User: The target is the bacterial 3-oxoacyl-[acyl-carrier-protein] reductase FabG: MIVLCSSRAFQRGAAGHAAYTAAKGGVVGLTRTFSREFAPHIRVNAVAPGLIVTRMTESLVAQIGRQRAAEIPLGRFGRPDEVAHVVVFLCSDGASYVTGQLLTVDGGTLNSS
The starting minibinder is: MQLLIILTVEGDRQYLSAKLLDKNGNILSEIPPIPVSPGLSEEEQEKFRQIVRRRLREFFKGKVKVVNIEQ

A model of the two together, with the target as the first chain:
């Protein structure tokens, strides 16, 4: 299993947040298009990780962590394994009826799909 | 079998990638991260669609020549 690694997941100012929100819209479109095109043989889903603490982001998290974490509804940054568990679920037979979906794994920070 | 599309953000840069996964999460084929503009333009979406279609066609051609995902 491959764990998604995000070296930096914070946005600077409102312009960065708006651009990320727009990109998610494009990803939803791509995901839905492919889910219909490749059905029934291939399920197609997307993930968008939020602020995730990794080895590469530990020092940045220490610098900005408390204020940014307070802005996250779950009050903390996510862990790589929390994203990995979502990916594993989506691959599994437990998700056999799930296709065409974007799952944001961001502790509630951005508008959900 | 699942195709997973991944949007990754690193500061002001955004990347789009894809992985074809088996039911245990093993990577069968993948598209490495491709930088995209903020907002992910329609032109960038179309290019990504073509890249994905080509990669899946090549994957299935290499394993079984019976399946053609895209004409």
């Amino acid at each position: 299993m491959i764990v998604l690694c995000s070296s930096r997941a914070f946005q600077r100012g409102a312009a960065g947040h708006a651009a990320y929100t727009a990109a998610k819209g494009g990803v939803v479109g791509l995901t839905r298009t492919f889910s219909r095109e490749f059905a029934p043989h291939i399920r197609v889903n997307a993930v968008a990780p939020g602020l995730i603490v990794t080895r590469m982001t530990e020092s940045l998290v220490a610098q900005i962590g408390r204020q940014r974490a307070a802005e996250i509804p779950l009050g903390r940054f996510g862990r790589p394994d929390e994203v990995a568990h979502v990916v594993v679920f989506l691959c599994s037979d437990g998700a056999s009826y799930v296709t065409g979906q974007l799952l944001t794994v961001d502790g509630g920070t951005l508008n959900s799909s | 079998m699942q195709l997973l599309i991944i949007l990754t953000v690193e500061g002001d840069r955004q990347y789009l990638s894809a992985k074809l996964l088996d039911k245990n999460g093993n990577i069968l084929s993948e598209i490495p991260p491709i930088p995209v503009s903020p907002g992910l333009s329609e032109e960038e979406q179309e290019k990504f669609r073509q890249i994905v279609r080509r990669r899946l066609r090549e994957f299935f051609k290499g394993k079984v020549k019976v399946v053609n995902i895209e004409q």
Where do they meet?

Model: The binder's first strand pairs with the target strand from Arg43 to Val47, while a binder loop and helix lie against the target helix running from Ala19 to Phe38. Every structure here, and every gain, loss or tie, is a computed estimate rather than a measurement.

User: What does the binder swap V9M do?

Model: This mutant outperforms the start in silico and becomes the parent sequence. Val9, on the first strand, meets target Tyr20. Methionine keeps that contact, reaches target Gly16 and adds a backbone hydrogen bond to target Ala9, so extra length probably helps.

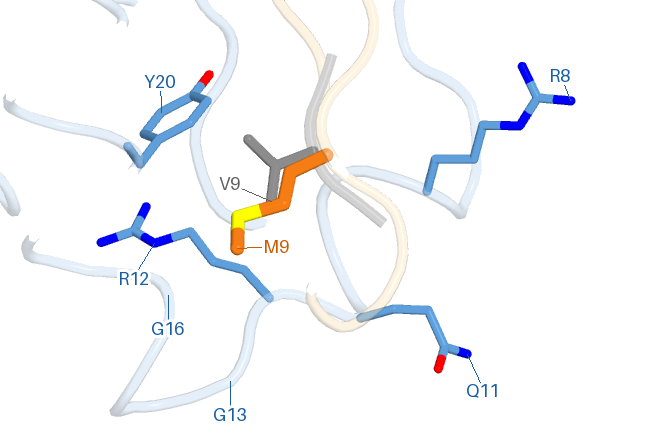
V9M near target Gly16 and Tyr20, with the old side chain gray, the new one orange and target residues blue. The close-ups each come from a single predicted structure, whose polar contacts are dashed; some don't hold up in repeat predictions, and the text doesn't count them.

User: What about V36I, L40F and Q50E together?

Model: They are expected to help, and all carry forward. In the binder loop, Phe40 retains leucine's contacts with target Ala23 and Gly26 and adds Leu30, while Ile36 just grazes target Ala23. Helix position 50 has no lasting contact either way. The ring may cover these small residues better, though credit cannot be divided.

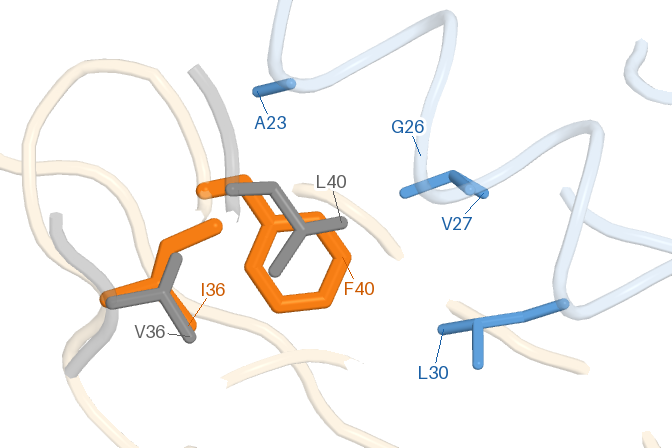
L40F and V36I beside target Ala23, Gly26, Val27 and Leu30.

User: And I6F?

Model: It ties in silico, so the parent sequence stays. Like isoleucine, this strand phenylalanine meets target Val47, and it adds Val87. However, binder Ile5 loses target Leu30 and Thr31, perhaps offsetting the gain.

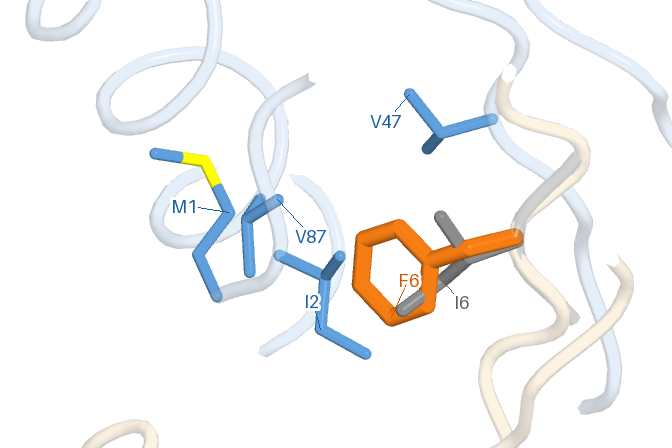
I6F with target Val47 and Val87.

User: How does M1V with L3Q fare?

Model: The pair underperforms heavily in silico and is dropped. Binder Met1 and Leu3 normally cover target Ile42, Phe38 and Val44 and make backbone hydrogen bonds to target Arg43 and Asn45. The binder now shifts, leaving Val1 without a steady partner and Gln3 bonded to the backbone of target Met1.

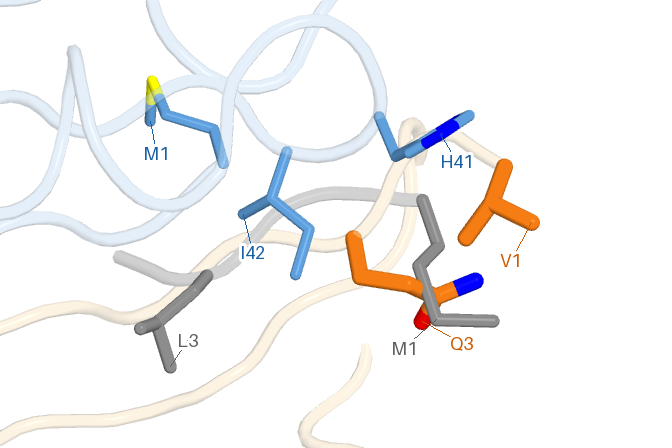
L3Q and M1V near target Met1, His41 and Ile42, with the old binder overlaid on the new pose.

User: And L3Q alone?

Model: By itself it is expected to hurt badly, and it is discarded. The binder moves again, and Gln3 meets target Met1 and Cys91 instead. A polar amide probably suits the greasy patch at target Phe38 and Val44 poorly, disrupting the strand pairing.

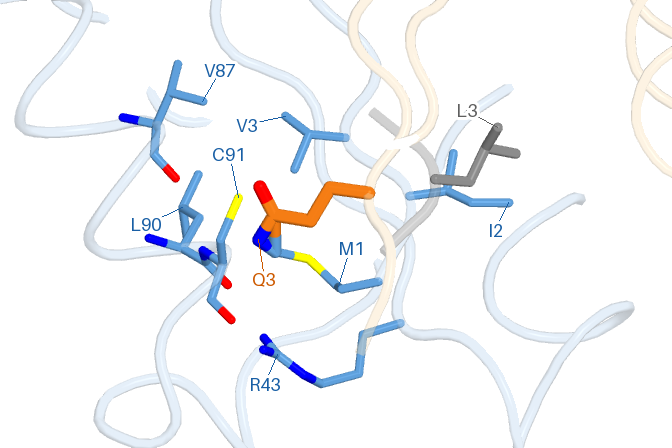
L3Q with target Met1, Arg43 and Cys91.

User: What happens with M9R and E10A?

Model: No real change is expected, and neither is kept. Binder Arg9 still lies against target Tyr20, plausibly using its long hydrocarbon stem as methionine does. Binder position 10 has no steady contact before or after.

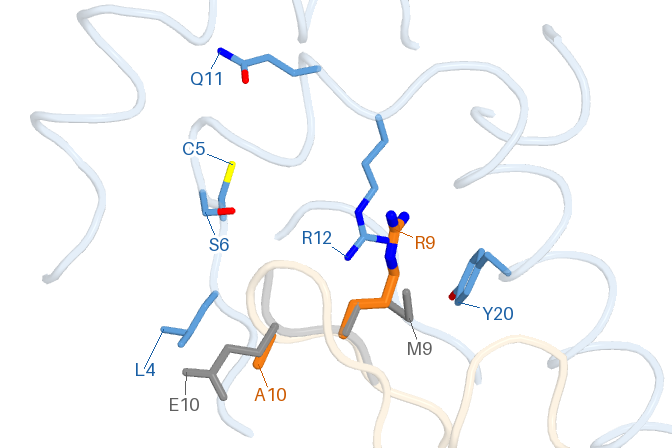
M9R and E10A near target Gln11, Arg12 and Tyr20.

User: How about M1S, L3V and Q71I?

Model: This mutant underperforms by a wide margin in silico and is set aside. Binder Ser1 and Val3 bond to the target's first residues instead of Arg43 and Asn45, and Ile71 loses glutamine's faint contact with target Ala39 and Pro40. Valine may be too short to replace leucine, but no swap is isolated.

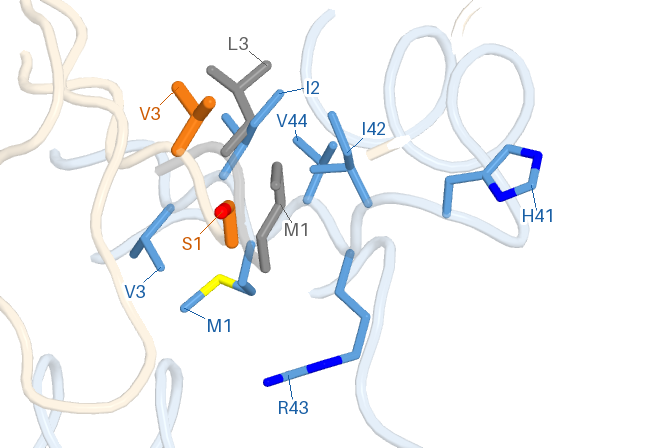
L3V and M1S with target Met1, Ile2, Val3 and Arg43.

User: What do Q2W and G39L give?

Model: They are expected to hurt severely and are not adopted. Binder Gln2 hydrogen-bonds to target Asn45 and touches Leu90, while the binder loop's Gly39 skims target Ala19, Ala22 and Ala23. The mutant cannot be placed reliably, so crowding at either position is only a guess.

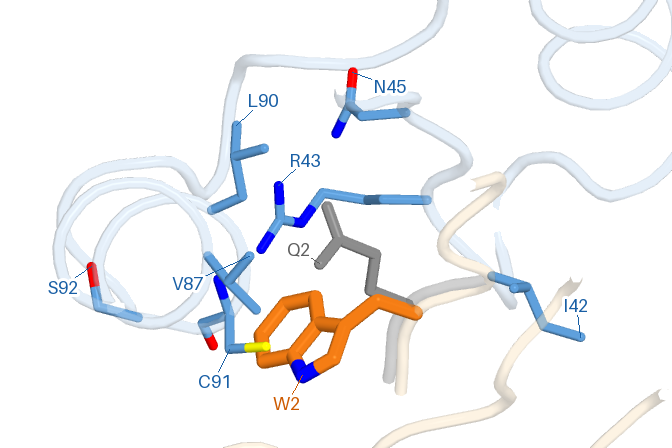
Q2W near target Arg43, Asn45 and Leu90.

User: And I6L, Q14A and R49K?

Model: The result is level in silico, leaving the parent sequence unchanged. Binder Leu6 keeps target Val47, and the helix's Lys49 keeps target Leu30 and Phe34, as fits conservative swaps. On the second strand, Ala14 gives up only glancing contacts around target Tyr20.

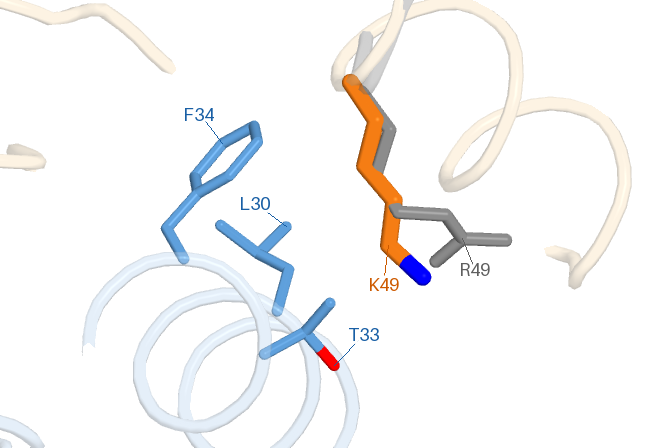
R49K beside target Leu30, Thr33 and Phe34.

User: What about M1G, Q2P and L7K?

Model: A large loss is expected, so none carries forward. No trustworthy arrangement emerges to show new contacts. Glycine removes the side chain covering target Ile42, proline lacks a backbone hydrogen-bond donor, and lysine brings charge where binder Leu7 meets target Ala23, Lys24 and Val27. Any of these could contribute.

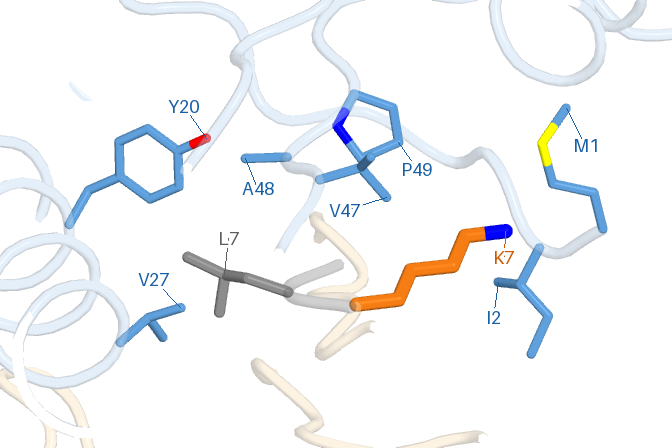
L7K near target Tyr20, Val27 and Val47, with the mutant overlaid on the earlier design's pose.

User: How do I5L and M9Y compare?

Model: They roughly match the parent sequence in silico and are not retained. Binder Leu5 preserves the backbone bonds to target Asn45 and Val47 while trading target Phe34 for Val27. Binder Tyr9 keeps target Tyr20 and adds Phe10. Both positions seem to tolerate some reshaping.

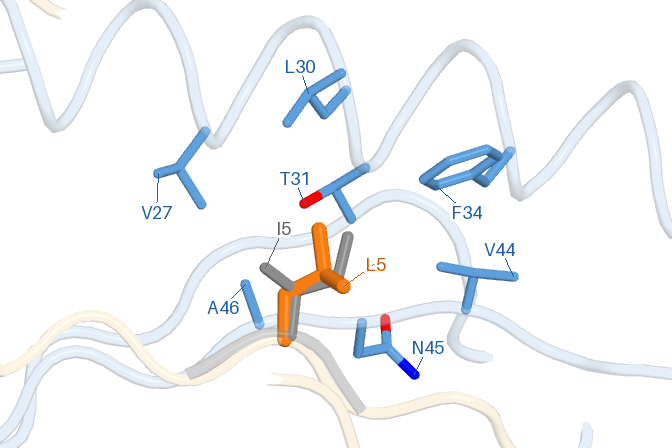
I5L among target Val27, Leu30, Thr31 and Phe34.

User: What does F60E do?

Model: It is expected to be neutral, and phenylalanine stays. Glutamate at this binder helix position loses the contact with target Ile42, which suggests that contact contributes little.

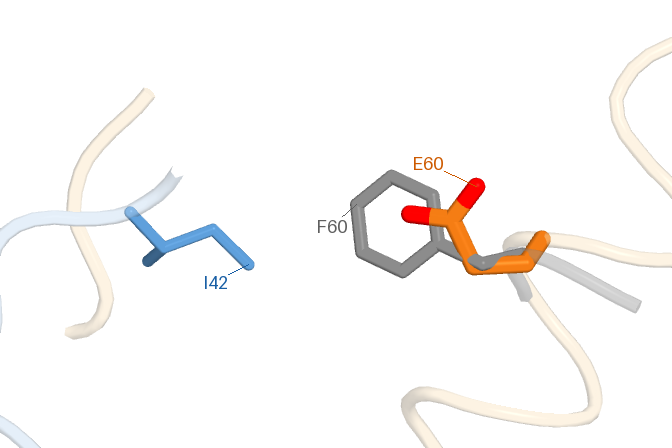
F60E beside target Ile42.

User: And F40M?

Model: Methionine underperforms in silico and is left behind. It holds target Gly26 and Leu30 but loses Ala23. A broad, rigid ring probably covers this shallow helix face better than a flexible chain.

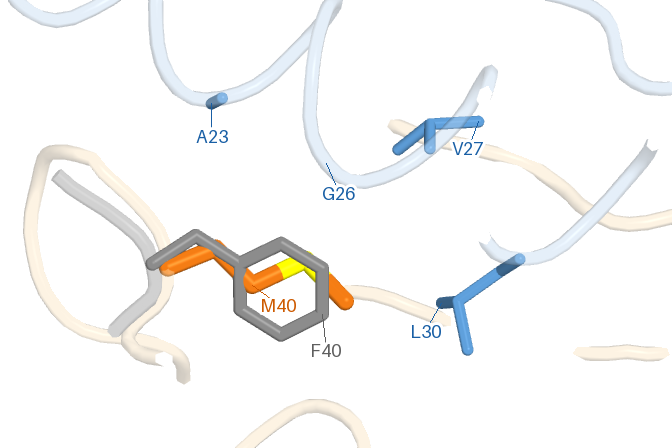
F40M facing target Ala23, Gly26, Val27 and Leu30.

User: What comes of Q2M with R49K?

Model: This mutant outperforms in silico and becomes the parent sequence. Binder Met2 gives up glutamine's hydrogen bond but nestles against target Arg43, Asn45, Leu90 and Cys91. Binder Lys49 touches target Leu30 and Phe34 just as arginine does. Wider nonpolar contact at position 2 is a plausible cause, though the swaps are not separated.

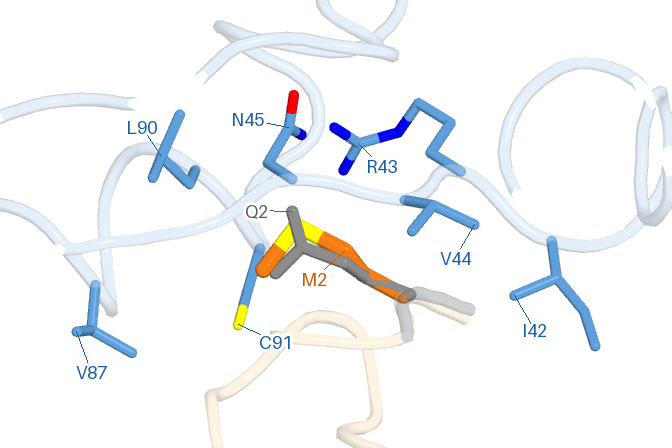
Q2M among target Arg43, Asn45, Leu90 and Cys91.

User: How about L16E, F40L and K49E?

Model: Together they are expected to hurt greatly, and the parent sequence stands. Binder Leu40 only brushes target Gly26, where phenylalanine spans Ala23 to Leu30. On the second strand, Glu16 presses against target Val27, which leucine only grazes, and Glu49 still meets target Leu30 and Phe34. Both lost coverage and acids on a nonpolar surface may matter.

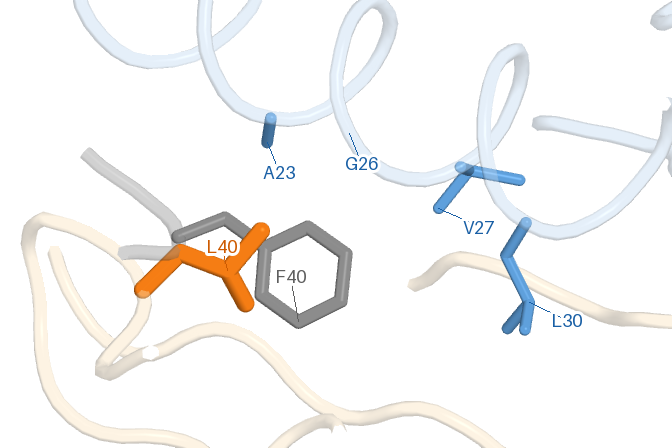
F40L opposite target Ala23, Gly26, Val27 and Leu30.

User: And L7D with Q14W?

Model: The mutant underperforms sharply in silico and goes no further. The binder slides, and Asp7 bonds to the backbone of target Ser6, abandoning leucine's bond to target Val47 and its contacts with Tyr20, Ala23, Lys24, Val27 and Ala48. Binder Trp14 settles against target Tyr20, which glutamine only skims. Charge in a largely hydrophobic pocket is a likely problem, although tryptophan may share the blame.

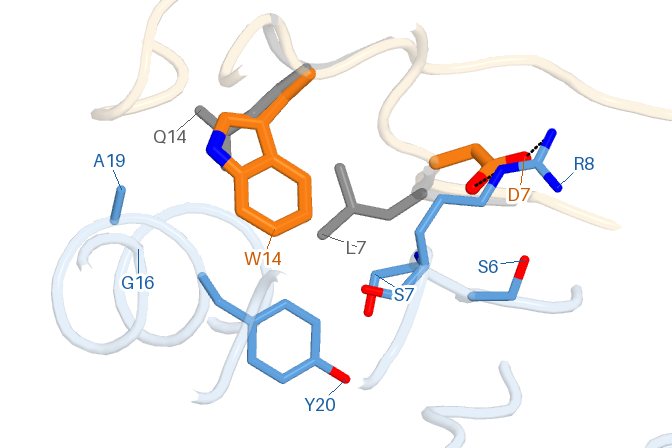
L7D and Q14W near target Ser6 and Tyr20, with the old binder overlaid on the new pose.

User: What does R53Y do?

Model: Little difference is expected, so arginine remains. On the binder helix, tyrosine replaces the salt bridge to target Glu37 with a hydrogen bond, keeps target Phe34 and adds Phe38. The exchange appears even.

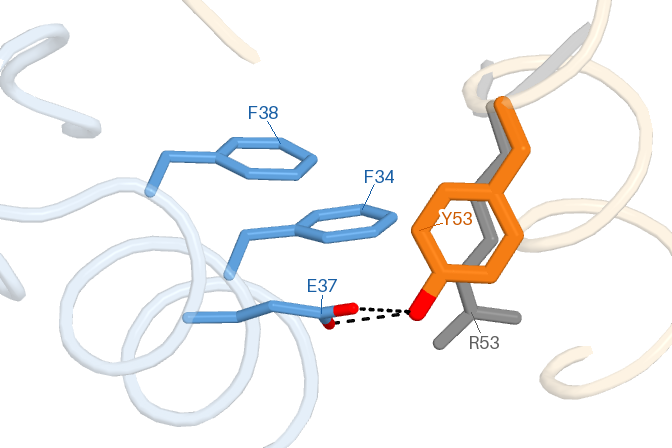
R53Y with target Phe34, Glu37 and Phe38.

User: Which design comes out best, and what does this target want?

Model: The best carries Q2M, V9M, V36I, L40F, R49K and Q50E, and it far outperforms the start in silico, with a confidently modelled interface: MMLLIILTMEGDRQYLSAKLLDKNGNILSEIPPIPISPGFSEEEQEKFKEIVRRRLREFFKGKVKVVNIEQ

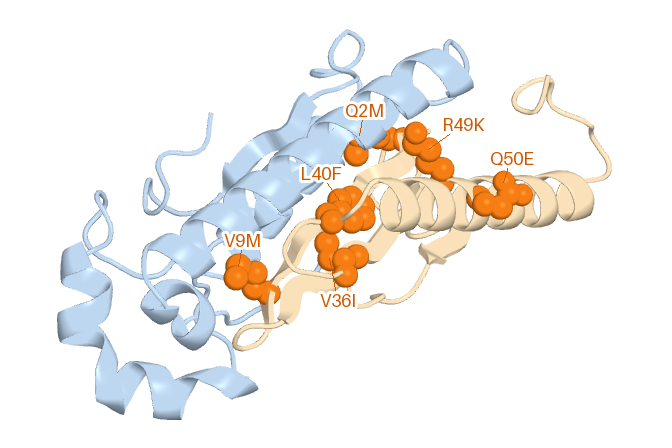
The final complex, with the target pale blue, the binder pale orange and side chains that differ from the start as orange spheres.

The predictions favor a hydrophobic first strand whose backbone pairs with target Arg43, Asn45 and Val47. On the binder, that means Met1 over target Ile42, Met2 beside target Leu90 and Cys91, Leu3 against target Phe38 and Val44, isoleucine or leucine at 5, and Leu7 between the target's helix and strand. They also favor a long side chain at binder position 9 for target Tyr20, and phenylalanine at 40 across target Ala23 to Leu30. Binder positions 6, 53 and 60 appear more forgiving.

The clearest things to avoid are glutamine at binder position 3 and methionine in place of Phe40. Charge at 7, acids at 16 and 49, proline at 2 and bulk at 2 or 39 also look risky, though these appear only alongside other swaps.